The target was an RNA methyltransferase from unclassified Anaerolineaceae, possibly a single domain of the protein.

Target sequence: MEFVSDPLDFKGSTGIIARPKREMVVILDNLRSAYNVGAIFRTADGAGINKLFLCGITPTPGNGMGLEKTALGAEDHVPWEYHPNALKLLEQRQSEGLQLIALERTAASIPIFDFCPERSDQRVLALVIGNEKAGVDPGIIDLCEHVLAIPMMGGKGSLNVGVAFGIAAYWLSFV

Starting minibinder sequence: DDDDDREELERIVRRVRYFLQRYNRDDDDDDDDEDDEEFLRQYIKNQLVGGDSDDFRRYVIRRLENDPDYQAFRRR

Modelled complex:
């Protein structure tokens, strides 16, 4: 049995082996809960998400909604901007060559763990997260190259949106 | 402008109806005690692409007023 005999061969010693594989942005399509948005900020910071688009009714930092209680300063590290309509934002940016992906359970969804973005694909991956109850706007779904769902093995039909984001963000950032 | 505006408003009506249909079916209501009426008003306003015409908003509400999902949402 051989251990790692050269510290430089251990991938955590000289190169950051768990670096994100691609640039990612995230669109928050009408999230309602400041608690969830704050958690998403913290998770986005951890996953190396390059920017958040806070759209529609989505709470924003500094609006007195208490988002900072769960973001714990991450809102100062993760770039973000507000846009009143996520669908219009994405329609206006179609020419930018984004790989647009929604996290949503539909008849056309594939299991997220069966999806691996091509390593040669250098496009920014744009992940859309929808309202806690209503999900992602169907017009946005129609623009998406892929629609992914987290498999649900138990009696619940969905996860908390912050938890679902964490699973999707880390999977898509590192796979 | 006139026919284009009506088509856009009807598209918005359909999106709001779809949103309500899904929103009302979610029985896993574990974190919401917020004012649903203000939420819906703001949602509709945002669908109007940053425009804030009371006439457009009233049109959308009129188109929805007899929709079962809208009425169910209002009763919550």
């Amino acid at each position: 049995m051989e251990f790692v005999s050269d510290p430089l061969d251990f991938k955590g010693s000289t190169g950051i082996i768990a670096r994100p594989k691609r640039e990612m942005v995230v669109i928050l399509d009408n999230l309602r809960s400041a608690y969830n948005v704050g958690a998403i900020f913290r998770t986005a910071d951890g996953a190396g998400i390059n920017k958040l688009f806070l759209c529609g009714i989505t709470p924003t930092p500094g609006n007195g909604m208490g988002l900072e209680k769960t973001a714990l300063g991450a809102e100062d590290h993760v770039p973000w901007e507000y846009h009143p309509n996520a669908l219009k934002l994405l329609e206006q940016r179609q020419s930018e060559g984004l790989q647009l992906i929604a996290l949503e359970r539909t008849a056309a969804s594939i299991p997220i763990f069966d999806f691996c973005p091509e390593r040669s694909d250098q496009r920014v991956l744009a992940l859309v997260i929808g309202n806690e109850k209503a999900g992602v706007d169907p017009g946005i779904i129609d623009l998406c190259e892929h629609v992914l769902a987290i498999p649900m093995m138990g009696g619940k039909g969905s996860l908390n949106v912050g938890v679902a984001f964490g699973i999707a963000a880390y999977w898509l950032s590192f796979v | 402008d006139d026919d284009d505006d009506r088509e856009e408003l009807e598209r918005i009506v359909r999106r709001v109806r779809y949103f309500l249909q899904r929103y009302n079916r979610d029985d896993d209501d574990d974190d919401d005690d917020e004012d649903d009426e203000e939420f819906l008003r703001q949602y509709i306003k945002n669908q109007l692409v940053g425009g804030d015409s009371d006439d457009f908003r009233r049109y959308v509400i009129r188109r929805l007023e007899n929709d079962p999902d809208y009425q169910a949402f209002r009763r919550r």

All structures and outcomes described here were computed, and none was measured in an experiment.

The first design combined R22S, D28W, F39E and N46W. In the starting binder, the initial baseline, R22 formed a salt bridge with target E104 and hydrogen-bonded to the backbone of target A134. F39 lay against target R32 and I57, N46 hydrogen-bonded to target G56 and N85, and D28 had no stable partner. Predicted affinity was lower, and the binder could not be placed reliably. Three contacting side chains had changed at once, so none could be singled out.

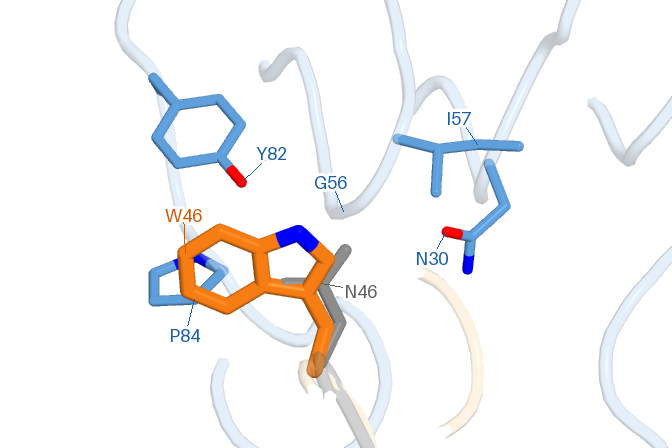
N46W near target G56, I57 and P84, with the old side chain in gray, the new one in orange and target residues in blue. Each close-up shows one of several predicted models, with close polar atoms joined by dashes; the text goes by what most predictions agree on, which may be fewer bonds.

Next came R15P, F19M, D36E and R76L. On the binder's first helix, R15 paired with target D137 and touched L87, while F19 rested on target N131 and A134. D36 paired with target R32, and R76 sat near the like-charged target K133. This design underperformed in silico, with no dependable binding mode. Proline removes the charge at 15 and tends to disrupt helices, which may have contributed.

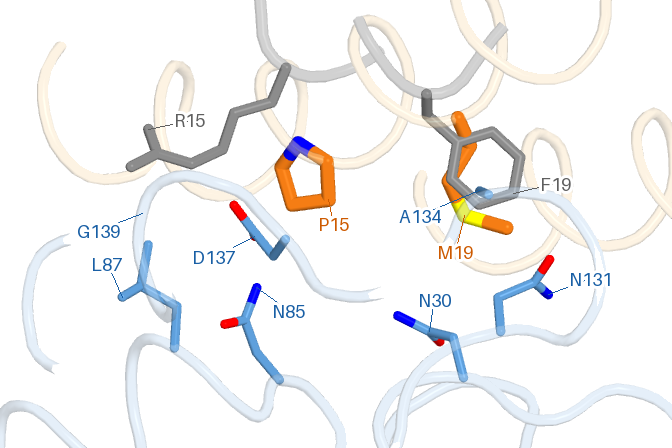
R15P and F19M near target L87, N131, A134 and D137.

D26N altered a first-helix residue that leaned on target K133. The substitution was predicted to improve binding and entered the baseline. N26 kept the contact and added a hydrogen bond to the K133 backbone, plausibly because an amide can donate a hydrogen bond where a carboxylate cannot. Binder R22 also gained a bond to the backbone of target V136, and D33 replaced E34 as a partner of target R32.

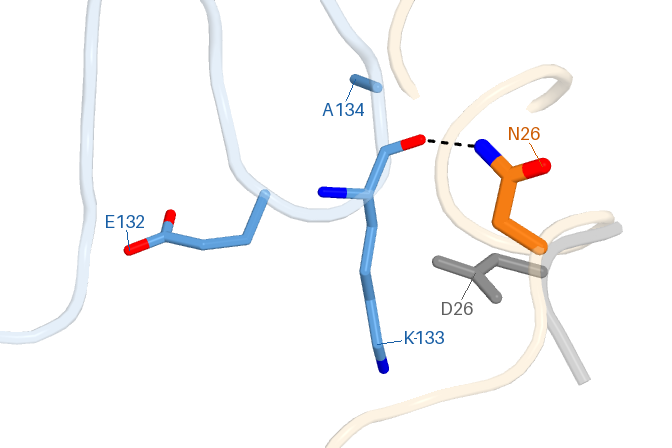
D26N beside target E132, K133 and A134.

D32S and N46Q were tried together. Binder D32, in a loop, had no consistent contact in this baseline, while N46, on the second helix, touched target G56 and P84 and bonded through its backbone to N85. The result was a poorer predicted binder with an uncertain placement. Glutamine may have been too long for the site, though its effect was not isolated.

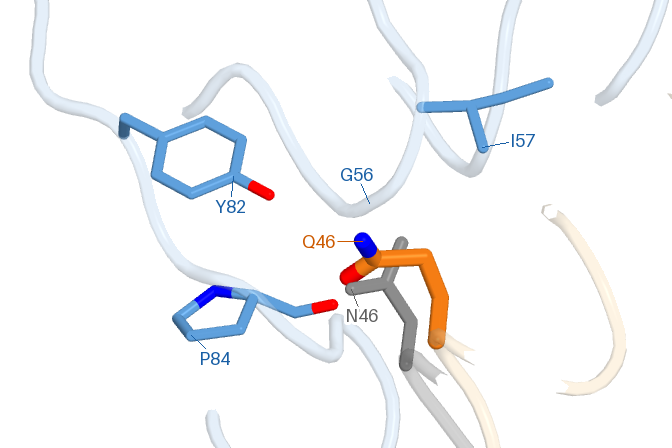
N46Q near target G56, I57, Y82 and P84.

R17K exchanged one positive side chain for another at a first-helix position that did not engage the target. Predicted affinity was essentially unchanged, and the baseline stayed. The lysine found no partner either.

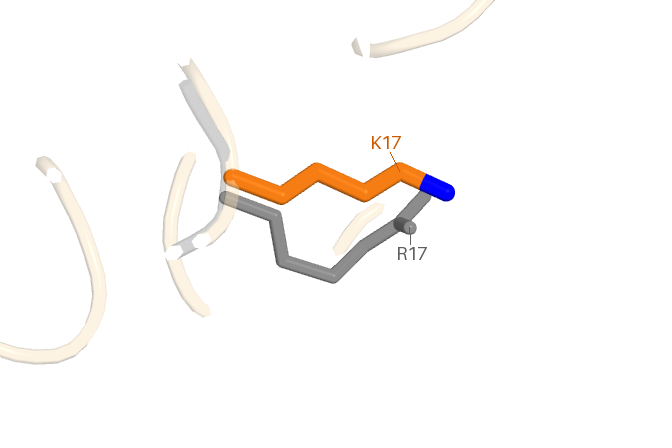
R17K, with no target residue close enough to be drawn.

Y23R replaced a first-helix tyrosine that hydrogen-bonded to target R32 and nestled against N131, K133 and A134. It was computed to be unfavorable, and no clear binding mode emerged. The likely cost was the ring's packing, perhaps compounded by a positive charge near target R32 and K133.

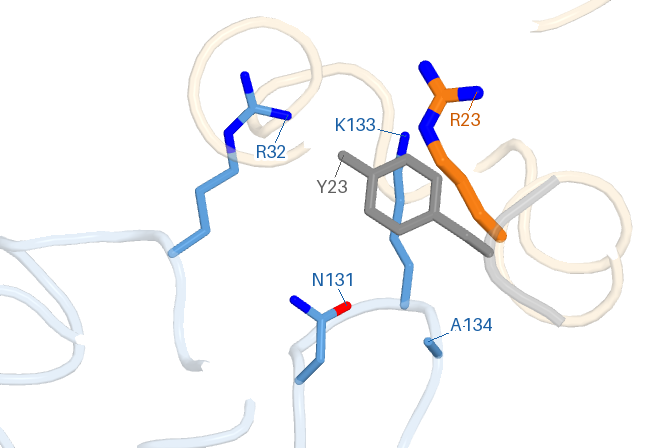
Y23R, overlaid on the earlier design's pose, near target R32, N131, K133 and A134.

Y18F removed the hydroxyl from a first-helix ring that rested on target P138. The design performed about the same in silico and was not kept. F18 still covered the proline, suggesting that the hydroxyl contributed little.

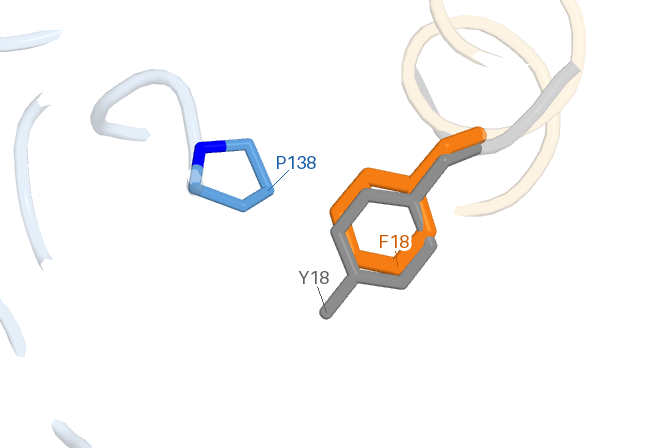
Y18F against target P138.

Another design carried E8K, D28E, F39I and R76E. Binder E8 grazed target K88, D28 touched target K133, F39 lay on target R32 and I57, and R76 remained near K133. The set was predicted to impair binding, and the complex was poorly defined. K8 may have repelled target K88, or the branched I39 may have fitted badly, but these possibilities could not be separated.

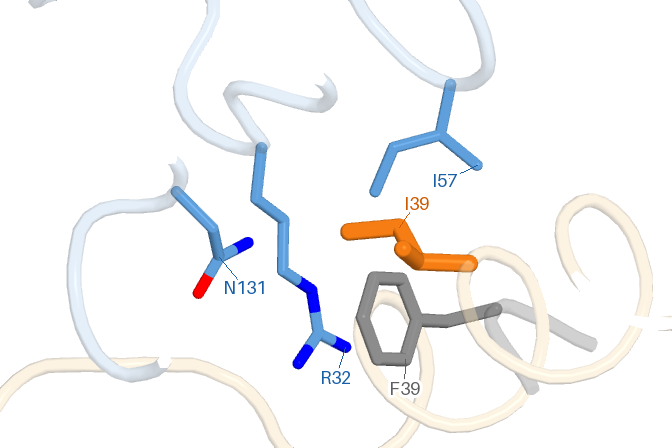
F39I, overlaid on the earlier design's pose, near target R32, I57 and N131.

R15M and R76L replaced two binder arginines, the first paired with target D137 and the second close to target K133. Predicted affinity was lower, with no trustworthy placement. Methionine suits a helix but cannot form a salt bridge, so the lost pairing was a plausible cause, although R76L could also have played a part.

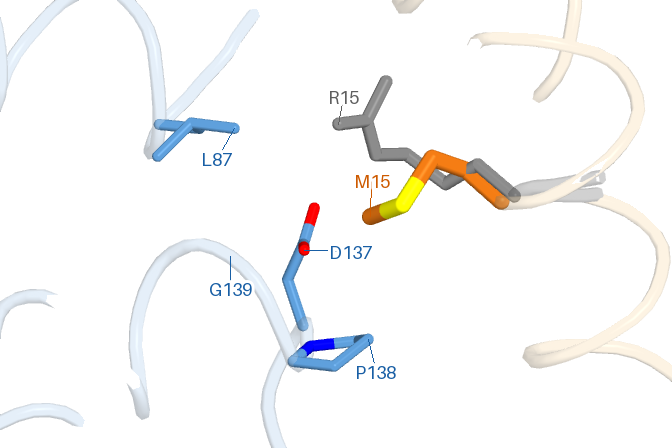
R15M near target L87, D137 and P138.

R15H, F19A, D32Q and Q42H followed. Binder R15 paired with target D137, F19 covered target N131 and A134, Q42 touched target I57, and D32 had no regular partner. This was a far poorer predicted binder, without a well-defined complex. Histidine is shorter than arginine and mostly neutral, and alanine lacks a ring, so two neighboring anchors were probably weakened together.

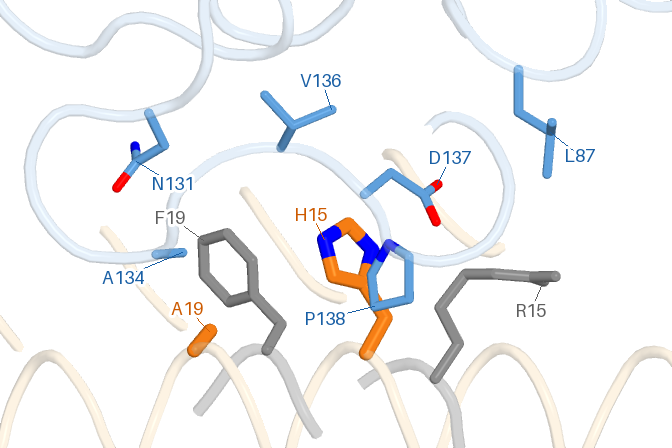
R15H and F19A near target L87, N131, A134 and D137.

Y23N put a small amide in place of the tyrosine contacting target R32, N131, K133 and A134. It underperformed in silico, and its position on the target was unresolved. Since both a long charged residue and a short neutral one had fared worse here, the site probably favored the tyrosine's broad ring and the reach of its hydroxyl.

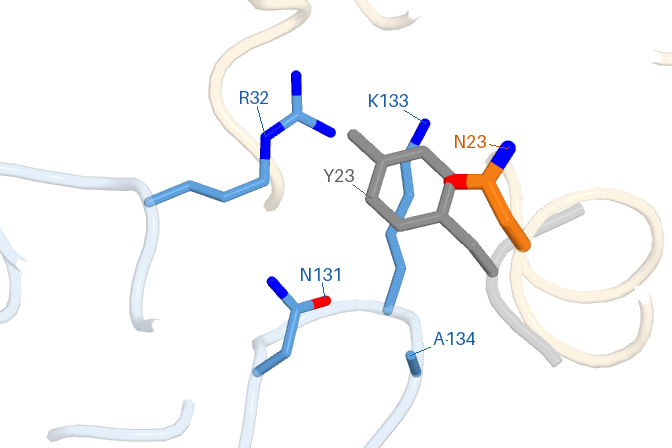
Y23N near target R32, N131, K133 and A134.

D29E lengthened an acidic loop residue that had no lasting contact in the baseline. Predicted affinity hardly moved, and the substitution was not retained. E29 reached target E132 and K133, and binder D31 gained a salt bridge with K133, but these additions brought no evident benefit.

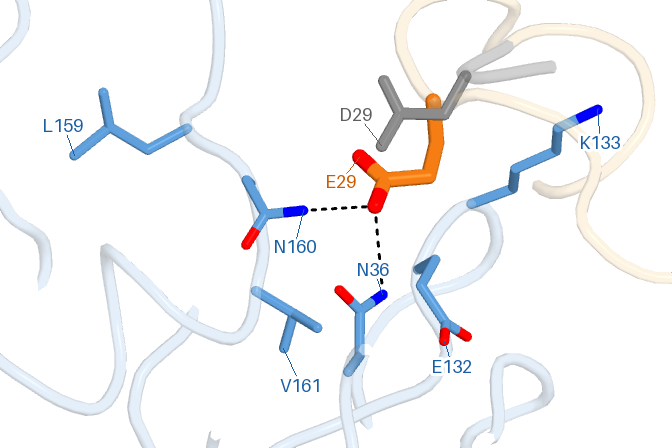
D29E near target E132, K133 and N160.

R14Y changed a first-helix arginine with no persistent target contact. Predicted affinity was far higher, and this design became the baseline. Y14 settled on target P138, and binder R15 gained contacts with target L87 and P138, while R22 lost its bond to target V136. Aromatic rings pack well against proline, so Y14 likely extended the nonpolar patch already formed by binder Y18.

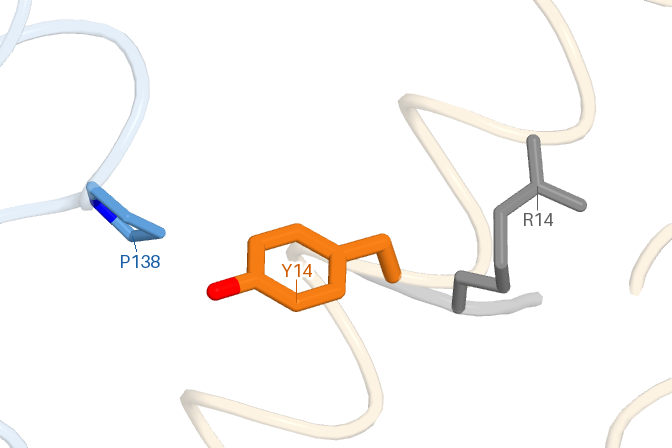
Y14, introduced by R14Y, beside target P138.

D28E was then paired with N46S. Binder D28 only brushed target K133, whereas N46 touched target G56 and P84 and bonded to N85. The pair was computed to be unfavorable. E28 reached target G157 and hydrogen-bonded to S158. S46 kept the G56 contact and the backbone bond but lost P84, and binder Q42 lost target I57. Reduced packing along the second helix may have outweighed the new loop bonds.

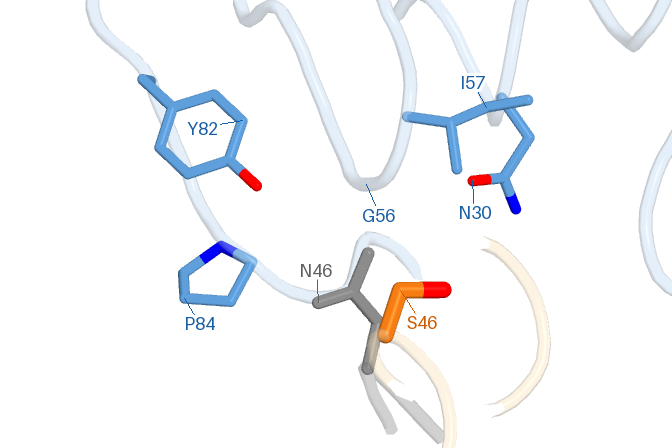
N46S near target G56, I57 and P84.

D35G removed a second-helix side chain that made only slight contact with target R32. It had no appreciable effect on predicted binding, and the baseline stood. G35 remained at the fringe of that arginine, so the aspartate was probably dispensable.

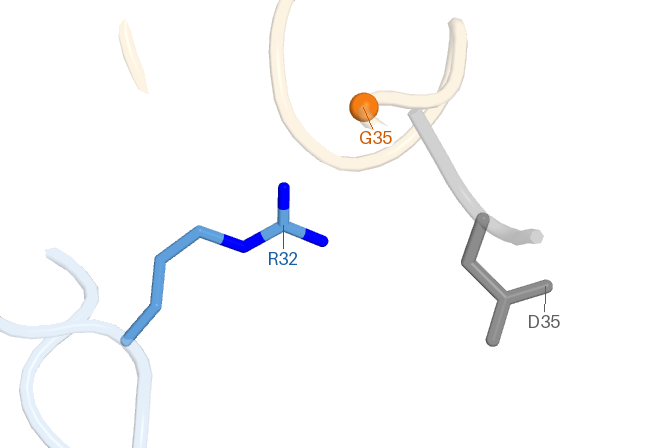
D35G near target R32, with the old binder overlaid on the new pose.

D29P and F73I altered the binder's acidic loop and fourth helix, at positions without stable target contacts. The design outperformed the baseline in silico, and both substitutions were carried forward. Neither new residue engaged the target, and binder Y23 lost its contact with target N131, so the contacts did not explain the gain. Proline may have stiffened the loop.

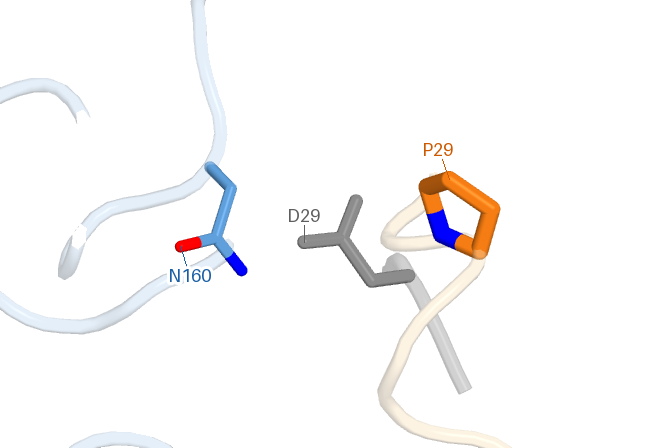
D29P near target N160.

D2R, D27T, D31E and F39M were made together. Binder D2 and D27 had no consistent partners, D31 skimmed target K133, and F39 lay on target R32 and I57. The design was a better predicted binder and became the baseline. T27 hydrogen-bonded to target K133, E31 formed a salt bridge with it, and binder D33 regained a salt bridge with target R32. M39 preserved the packing, while R2 had no steady contact. Fuller engagement of the two basic target residues was a likely reason, though no single substitution could be credited.

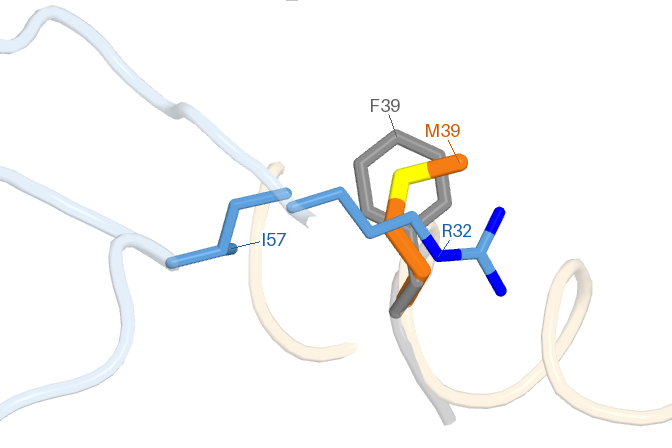
F39M against target R32 and I57.

That design was the best overall, with a confidently modelled interface and far higher predicted affinity than the start. It carried D2R, R14Y, D26N, D27T, D29P, D31E, F39M and F73I.

Final sequence: DRDDDREELERIVYRVRYFLQRYNRNTDPDEDDEDDEEMLRQYIKNQLVGGDSDDFRRYVIRRLENDPDYQAIRRR

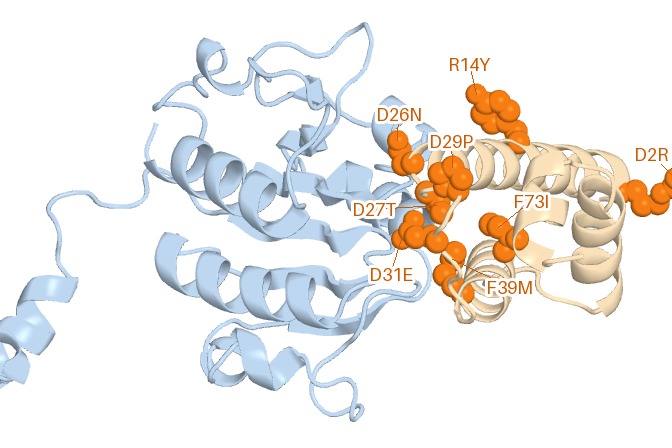
The final complex, with the target in pale blue, the binder in pale orange and side chains that differ from the start as orange spheres.

The predictions favored aromatic residues along the binder's first helix: tyrosine or phenylalanine at 18 over target P138, F19 on target N131 and A134, and Y23 between target R32 and K133. Tyrosine at 14 gave the largest predicted gain, although its P138 contact was not a steady feature of the final model. Binder R15 and R22 supplied positive charges for target D137 and E104, and E8 paired with target K88.

Around target K133 and R32, the models favored hydrogen-bonding groups at binder positions 26 and 27 and acids at 31, 33 and 36. The second helix was served by phenylalanine or methionine at 39 and by Q42 against target I57, Y43 on target N30, and N46 against target G56 and P84.

The clearest thing to avoid was replacing binder Y23 with arginine or asparagine. Designs that altered R15, F19, R22 or N46, or put glutamate or isoleucine at 39, also had lower predicted affinity, though always with other substitutions present. Binder positions 17 and 35 tolerated the changes tried, and extra loop contacts alone did not reliably improve predicted binding.